The target is the molybdopterin synthase sulfur carrier subunit from Acidobacteriota: MNRQIQVKVLFFGATAEITKTREIDIEIPANMKAGELLNQITCKFPSLKNYSLLMAVNQEYANAEKILEDRDEIAIFTPVSGG

The starting binder is a nanobody: EVQLAESGGGLVEPGGSLRLSCAASGRTKKIYEMGWGRQAPGKQRELVATILGIGITQYVDSVKGRFTISRDNAKNTVYLQMNSLKPEDTAVYYCNADSSGYGGEIYESWGQGTQVTVSS

Modelled complex:
């Protein structure tokens, strides 16, 4: 099924600086994995590829295998590593 | 925009504990992330702990398991509980906040700092 869902991507620290925004709303295929969304985001904002990126889905740490659902909130951020 | 005021620093023996507090005032509803950095003599300032607006906490490896960051959203206050302190934790500790400005720009604020000295 090629149904589309709506998710929100949140940025913090370096990821907010690179993307110039704190959040975006994006339409993605149903059943997309978090890792696939991360790939789309890094293609749109290539400078993110220079960082180790962490994800949280709905305020819980998530890995690349997490299946995304409609209205999920995905935070993309970097490990704390000094200022 | 955002003003940060730290307190709770002092002199403590190795193995001791301190609790730092940071009160935020001003345009606090736009804060997305708060944290603590530190600057030892002759060194660059480094972030050591952060708490994201979504509640996720992060720590550098050198303090993990010893320091705990927490936030009281009703008071716009962040805390750093520092246990098992070591001489190498000696530094000026600064509160930090990332927030949105009026034009949507990302704005970083730092406090004036509070001295922590770990010495026998």
């Amino acid at each position: 099924m090629n149904r589309q869902i709506q998710v929100k991507v949140l940025f913090f620290g370096a990821t907010a600086e690179i993307t110039k925004t704190r959040e975006i709303d994006i339409e993605i295929p149903a059943n997309m994995k978090a890792g696939e969304l991360l790939n789309q985001i890094t293609c749109k904002f290539p400078s993110l590829k220079n960082y180790s990126l962490l994800m949280a889905v709905n305020q819980e740490y998530a890995n690349a295998e997490k299946i995304l659902e409609d209205r999920d909130e995905i935070a993309i951020f970097t490990p704390v590593s000094g200022g | 925009e955002v003003q940060l005021a730290e307190s709770g620093g002092g002199l403590v023996e190795p193995g001791g504990s301190l609790r730092l507090s940071c009160a935020a005032s001003g345009r606090t509803k736009k804060i997305y992330e708060m944290g603590w950095g530190r600057q030892a003599p002759g060194k660059q300032r480094e972030l050591v702990a952060t708490i994201l607006g979504i509640g996720i906490t992060q720590y550098v490896d050198s303090v993990k398991g010893r320091f705990t960051i927490s936030r009281d959203n009703a008071k716009n206050t962040v805390y750093l509980q520092m246990n098992s302190l070591k001489p190498e934790d000696t530094a000026v500790y600064y509160c930090n906040a990332d927030s949105s400005g009026y034009g949507g720009e990302i704005y970083e604020s730092w406090g004036q700092g509070t001295q922590v000295t770990v010495s026998s």

The site spans the target's strands and nearby loops. Its aromatic residues F12, Y61 and F77 meet the nanobody's CDR2 loop, G13 and R22 meet CDR1, and V80 lies against CDR2 and the framework. Residues are numbered sequentially along each chain, not by an antibody scheme.

All structures here are computed, and every verdict on binding is a prediction drawn from a modeled interface rather than a measurement. Each mutant is built from the best design so far, called the working design, and compared with it. Mutations are always in the binder.

What does T to V at position 57, in CDR2, do?

Result: The mutant ranks about the same, and the starting design stays. Threonine only grazes the target's Y61, as does the similarly shaped valine, so the hydroxyl seems to contribute little.

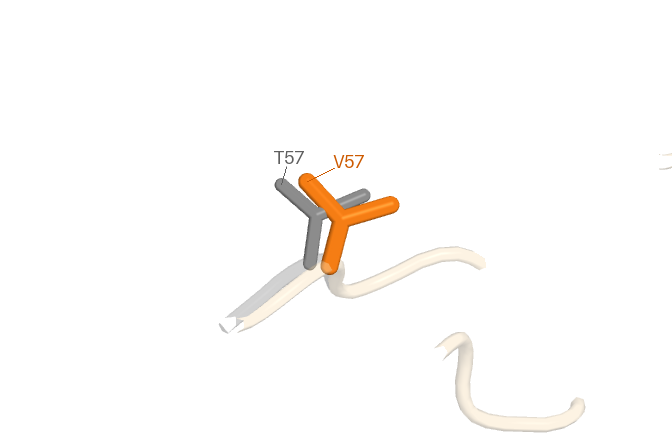
T to V at position 57, with no target residue near enough to draw; close-ups show old side chains in gray, new ones in orange and target residues in blue. Each close-up shows one of several predicted models, with close polar atoms joined by dashes; the text goes by what most predictions agree on, which may be fewer bonds.

How about I to L at position 54, also in CDR2?

Result: It ranks worse. Isoleucine rests against the target's F12, but with leucine the binder has no reliable modeled placement. The two have the same size and similar greasiness, which suggests that shape matters here.

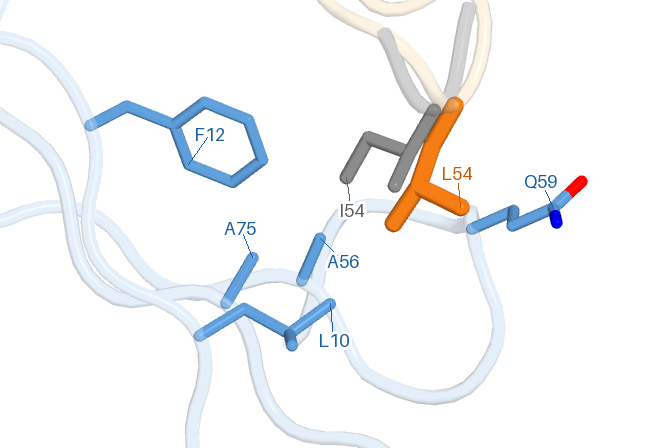
I to L at position 54, overlaid on the earlier design's pose, with target L10, F12, A56, Q59 and A75.

What happens with I to T at position 54?

Result: This mutant comes out behind in the prediction, and isoleucine stays. The docking is again uncertain. Threonine branches like isoleucine but is smaller and polar, probably a poorer partner for the ring of the target's F12.

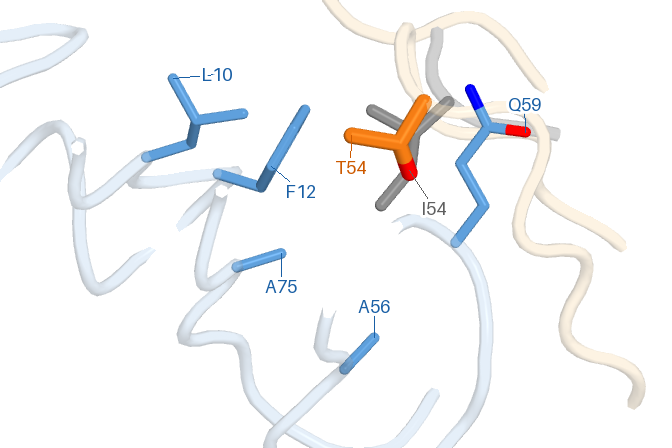
I to T at position 54, with target L10, F12, A56, Q59 and A75.

What about K to Y at position 29 in CDR1, together with Y to S at position 102 in CDR3?

Result: The pair ranks better and enters the working design. Neither position touches the target consistently, before or after. Elsewhere, the binder's D98 gains a salt bridge to target R22, its I56 meets target E60, and its T57 backbone hydrogen-bonds to target Y61. The binder's E33 gives up a hydrogen bond to the target's G13 backbone. The effect looks indirect, perhaps a shift in how the loops sit, and neither mutation can be credited alone.

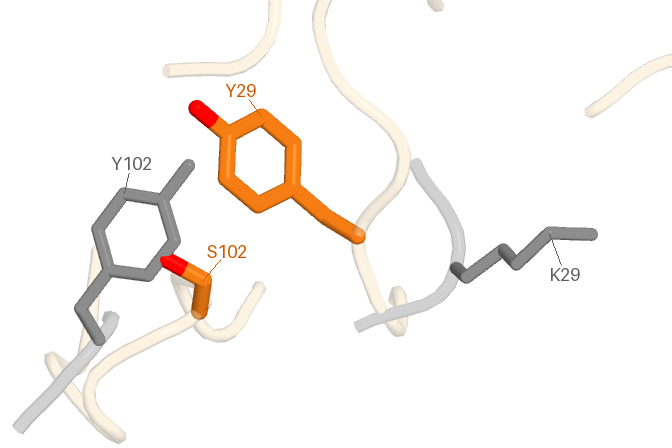
K to Y at position 29 and Y to S at position 102, with no target residue near enough to draw.

How does Y to L at position 32, in CDR1, fare?

Result: It ranks far worse. Tyrosine lies against the target's F12 and R22, and with leucine the model finds no convincing arrangement of the complex. A broad ring suits both an aromatic neighbor and arginine's flat, charged tip, which leucine probably cannot match.

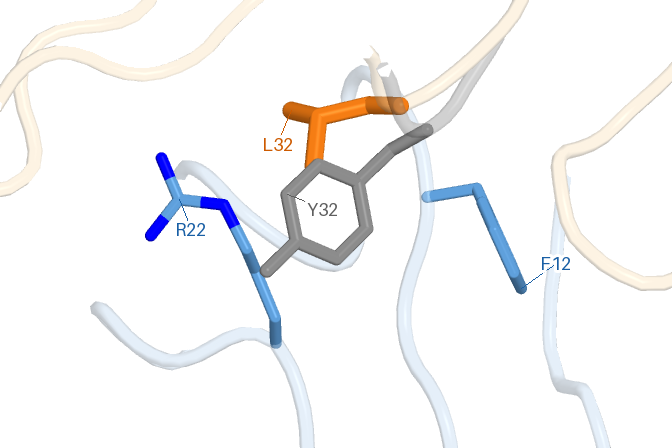
Y to L at position 32, with target F12 and R22.

And Y to S at position 32, with L to F at position 52 in CDR2?

Result: The prediction puts this mutant far behind, with no trustworthy docking. Serine removes the ring that met target F12 and R22, while phenylalanine adds bulk where leucine nestled against target F12 and F77. Losing the tyrosine could be enough, so this says little about phenylalanine itself.

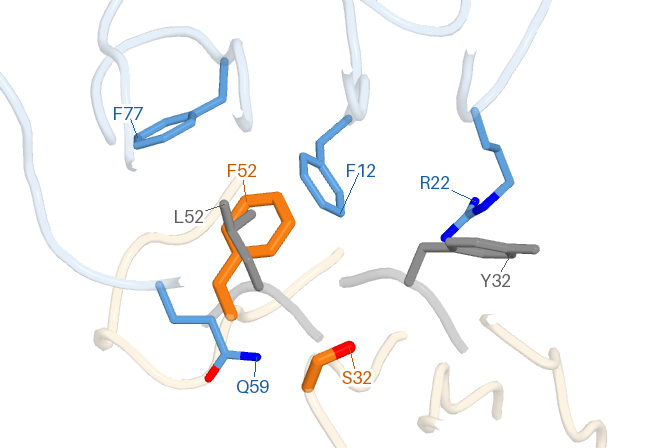
Y to S at position 32 and L to F at position 52, with target F12, R22, Q59 and F77.

What comes of Y to D at position 59 in CDR2, plus S to R at position 100 in CDR3?

Result: The mutant ranks far worse. The binder's Y59 only brushes target V80, while its S100 hydrogen-bonds to target R22. After the change, the binder's placement is unresolved. An arginine beside R22 may be repelled, though the new aspartate could also be responsible.

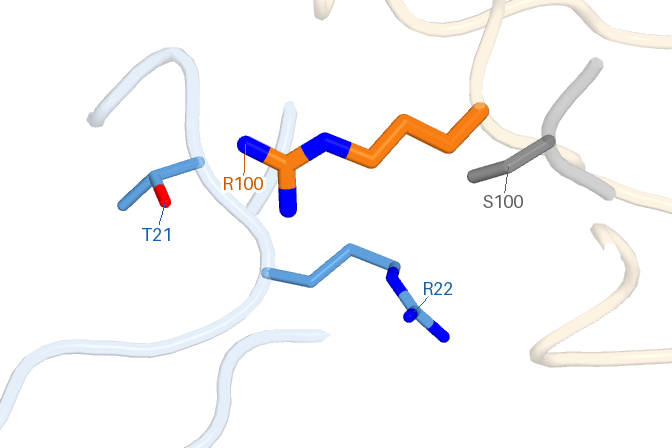
S to R at position 100, with target T21 and R22.

What if CDR2 takes L to K at position 52 and Y to E at position 59?

Result: This pair comes out far behind in the prediction. No dependable model of the complex emerges. Lysine brings a charge to the oily spot by the target's F12 and F77, a plausible cost, but the effect of replacing the tyrosine near target V80 cannot be separated from it.

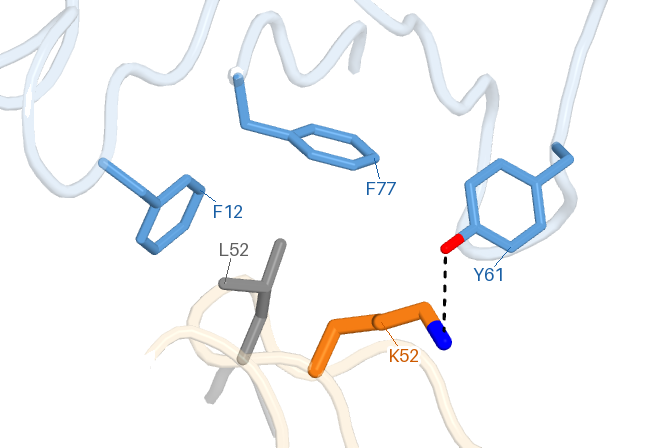
L to K at position 52, with target F12, Y61 and F77.

How do L to M at position 52 and Y to K at position 59 compare?

Result: They rank worse, and the docking is uncertain. Methionine is hydrophobic, but its long, flexible chain may fit target F12 and F77 less snugly than leucine does. The lysine, replacing a light touch on target V80, may contribute too.

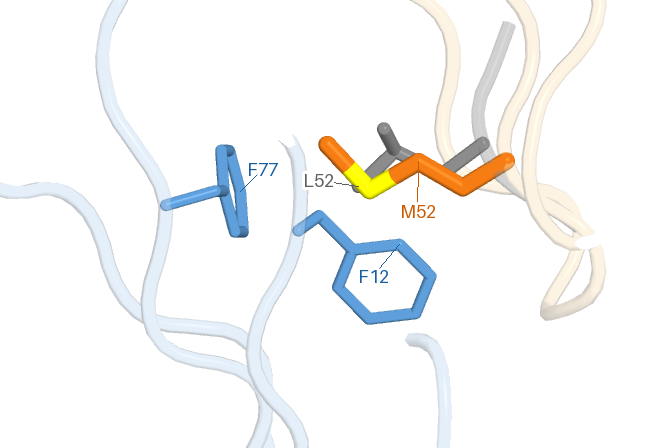
L to M at position 52, with target F12 and F77.

What about I to K at position 54 with Y to I at position 59?

Result: The mutant falls behind in the prediction and lacks a well-defined placement. A charged residue replaces the isoleucine against target F12, and the tyrosine near target V80 is gone. The loss fits the earlier sensitivity of position 54, though either mutation could matter.

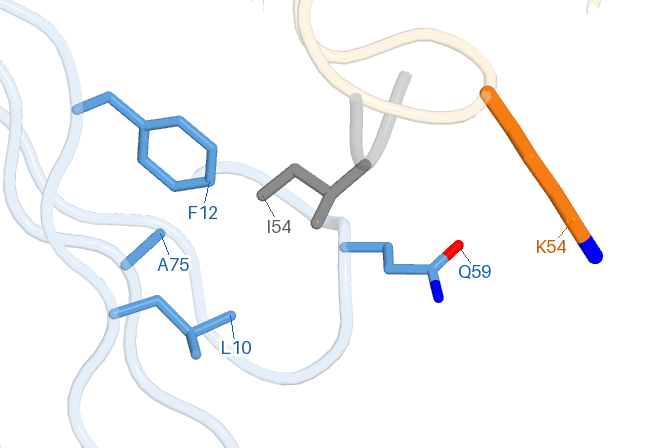
I to K at position 54, overlaid on the earlier design's pose, with target L10, F12, Q59 and A75.

What does E to D at position 108, in CDR3, change?

Result: It comes out ahead in the prediction and joins the working design. The side chain keeps its charge and shortens by one carbon, and neither version makes lasting contact with the target. The binder's framework residue V60 now rests against target S81, but the contacts do not show why the mutation helps.

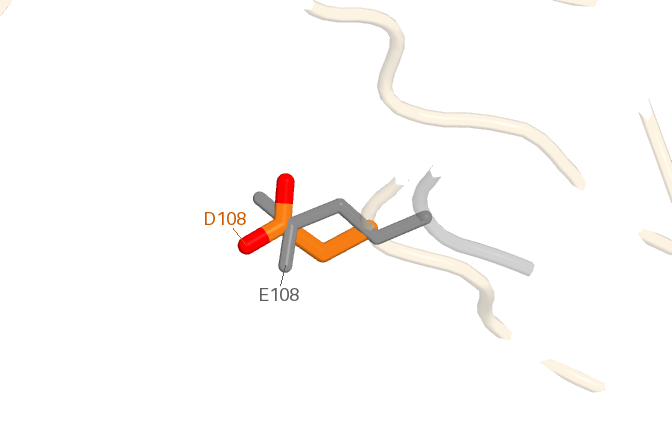
E to D at position 108, with no target residue near enough to draw.

What follows from L to I at position 52 and S to Y at position 99 in CDR3?

Result: The mutant ranks worse. Isoleucine still meets target F12 and F77, and tyrosine keeps the backbone hydrogen bond to target R22. Their neighbors shift, however: the binder's I54 leaves target F12, its I56 leaves target E60, and its I106 trades target E17 for K20. Either new shape may be nudging the loops out of place.

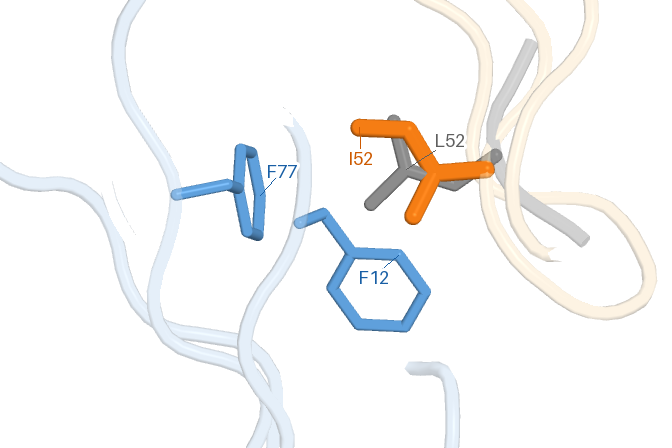
L to I at position 52, with target F12 and F77.

How does T to Q at position 57 turn out?

Result: It ranks worse. In the working design, the threonine's backbone hydrogen-bonds to target Y61, whereas glutamine only skims that residue. The binder's Q58 also loses a hydrogen bond to the target's V80 backbone. Since valine was neutral earlier, a short, branched side chain may help hold this stretch in position.

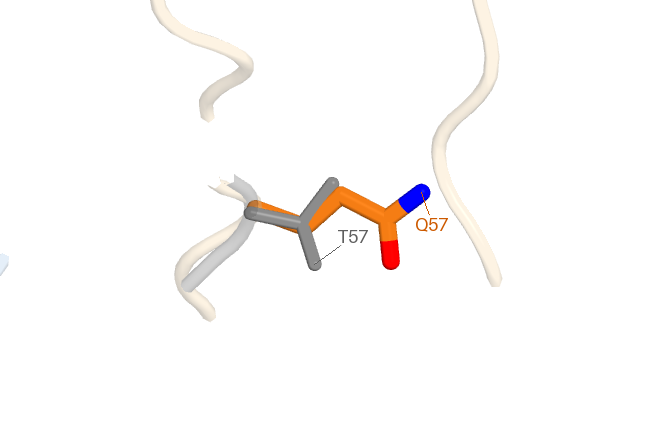
T to Q at position 57, with no target residue near enough to draw.

What happens when CDR1 takes Y to R at position 32 and E to Q at position 33?

Result: The prediction places the mutant far behind, and the model cannot settle on a docking. The binder's E33 was only lightly touching target F12 and G13. Position 32 is the likelier cause, as it loses its ring against target F12 and brings a positive charge toward target R22, but the pair does not prove it.

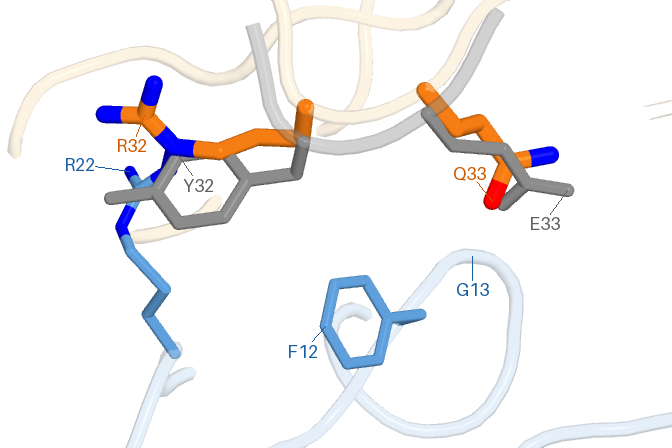
Y to R at position 32 and E to Q at position 33, with target F12, G13 and R22.

What about S to P at position 100 and I to P at position 106, both in CDR3?

Result: This mutant ranks far worse. Proline at 106 keeps isoleucine's contacts with target A16, E17 and R22, but proline at 100 loses serine's hydrogen bond to R22 and makes no regular contact. The binder's D98 also loses a hydrogen bond to the target's G13 backbone. Proline restricts the backbone, so either mutation could distort the loop.

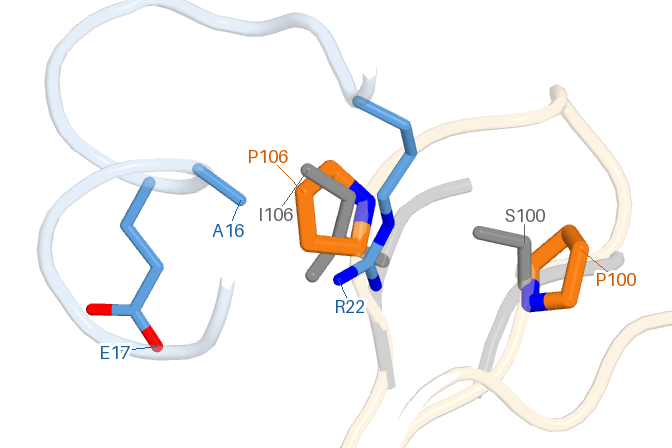
S to P at position 100 and I to P at position 106, with target A16, E17 and R22.

How does CDR2 respond to T to G at position 50 and G to D at position 53?

Result: The pair ranks far better and becomes part of the working design. Threonine sat against target V80, which glycine hardly reaches, and position 53 only grazes target F12 before and after. These contacts do not explain the gain. Removing a side chain may let the V80 loop settle closer, or aspartate may favor a useful CDR2 turn, but neither mutation is tested alone.

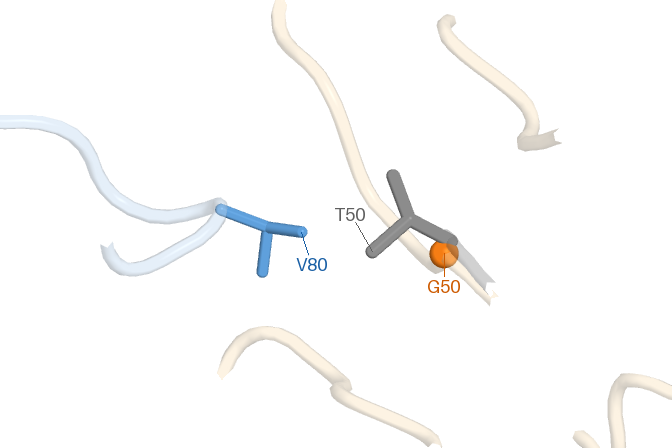
T to G at position 50, with target V80.

What do I to W at position 54 and Q to M at position 58, both in CDR2, bring?

Result: The mutant comes out far behind in the prediction. Isoleucine now rests on target Q59, and tryptophan extends that contact to target L10, F12, A56, E73 and A75. Methionine, though, keeps only target F77, losing glutamine's contacts with P79 and V80 and its hydrogen bonds to the T78 and V80 backbone. The binder's I56 also leaves target Q59, while its D98 and I106 gain packing against target G13 and K20, respectively. The lost hydrogen bonds may outweigh the added surface, or tryptophan may itself be too bulky.

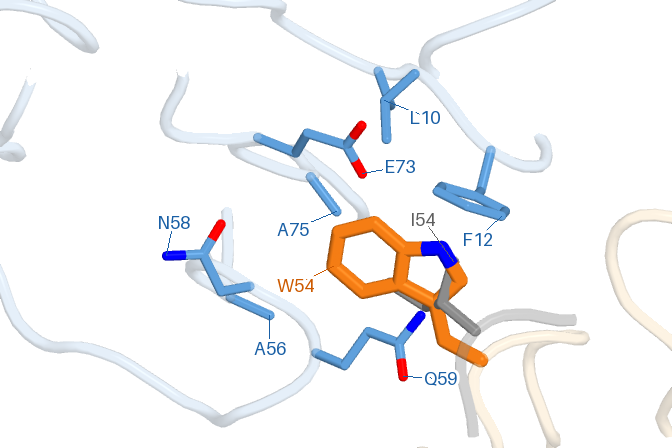
I to W at position 54, with target L10, F12, A56, N58, Q59, E73 and A75.

And D to L at position 98, in CDR3?

Result: It ranks far worse, leaving the working design unchanged. Aspartate forms a salt bridge with target R22 and a hydrogen bond to the target's G13 backbone. Leucine is similar in size but can make neither, which probably explains why the predicted docking becomes unreliable.

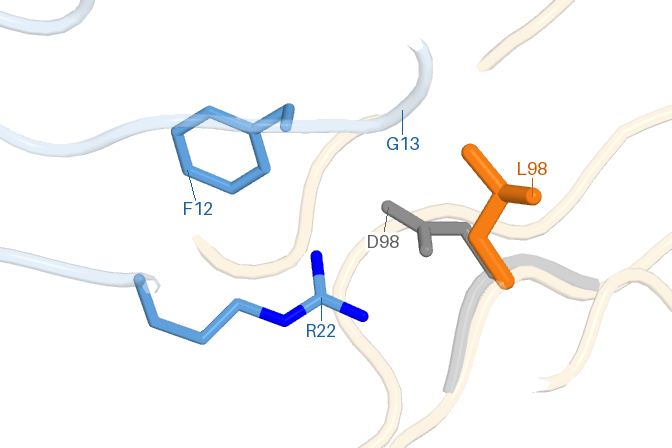
D to L at position 98, overlaid on the earlier design's pose, with target F12, G13 and R22.

The best design overall carries K to Y at position 29, T to G at 50, G to D at 53, Y to S at 102 and E to D at 108. It ranks far better than the start, and its interface is predicted with confidence.

Its sequence is: EVQLAESGGGLVEPGGSLRLSCAASGRTYKIYEMGWGRQAPGKQRELVAGILDIGITQYVDSVKGRFTISRDNAKNTVYLQMNSLKPEDTAVYYCNADSSGSGGEIYDSWGQGTQVTVSS

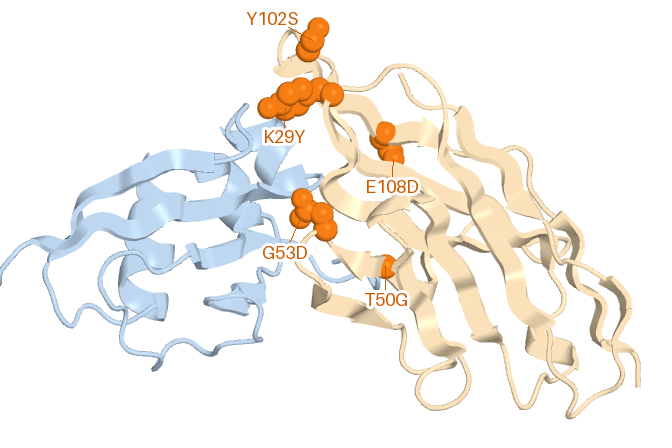
The final complex, with the target in pale blue, the binder in pale orange and side chains that differ from the start as orange spheres.

For this target, the predictions favor a binder that covers the aromatic patch with well-fitted hydrophobic side chains. Tyrosine at binder position 32 spans target F12 and R22, leucine at 52 meets F12 and F77, and isoleucine at 56 reaches A56, Q59 to Y61, and F77. Isoleucine is preferred at 54, where even leucine falls behind. The case for leucine at 52 is less firm, since its replacements all come paired with other mutations.

Around that patch, the predictions favor specific polar partners. Aspartate at binder position 98 engages target R22 and G13, supported by the backbone of S99 and by S100, while the binder's I106 lies against the target's A16 and E17 helix. Glutamine at 58 hydrogen-bonds to the target's T78 and V80 backbone, beside a short, branched residue at 57.

The changes to avoid are removing the ring at 32 or the acid at 98 and, more tentatively, adding positive charge near target R22 or the aromatic patch, putting prolines in CDR3, or trading hydrogen bonds for bulk. The predicted gains come from keeping the main contacts and changing positions that end up with little or no direct hold on the target.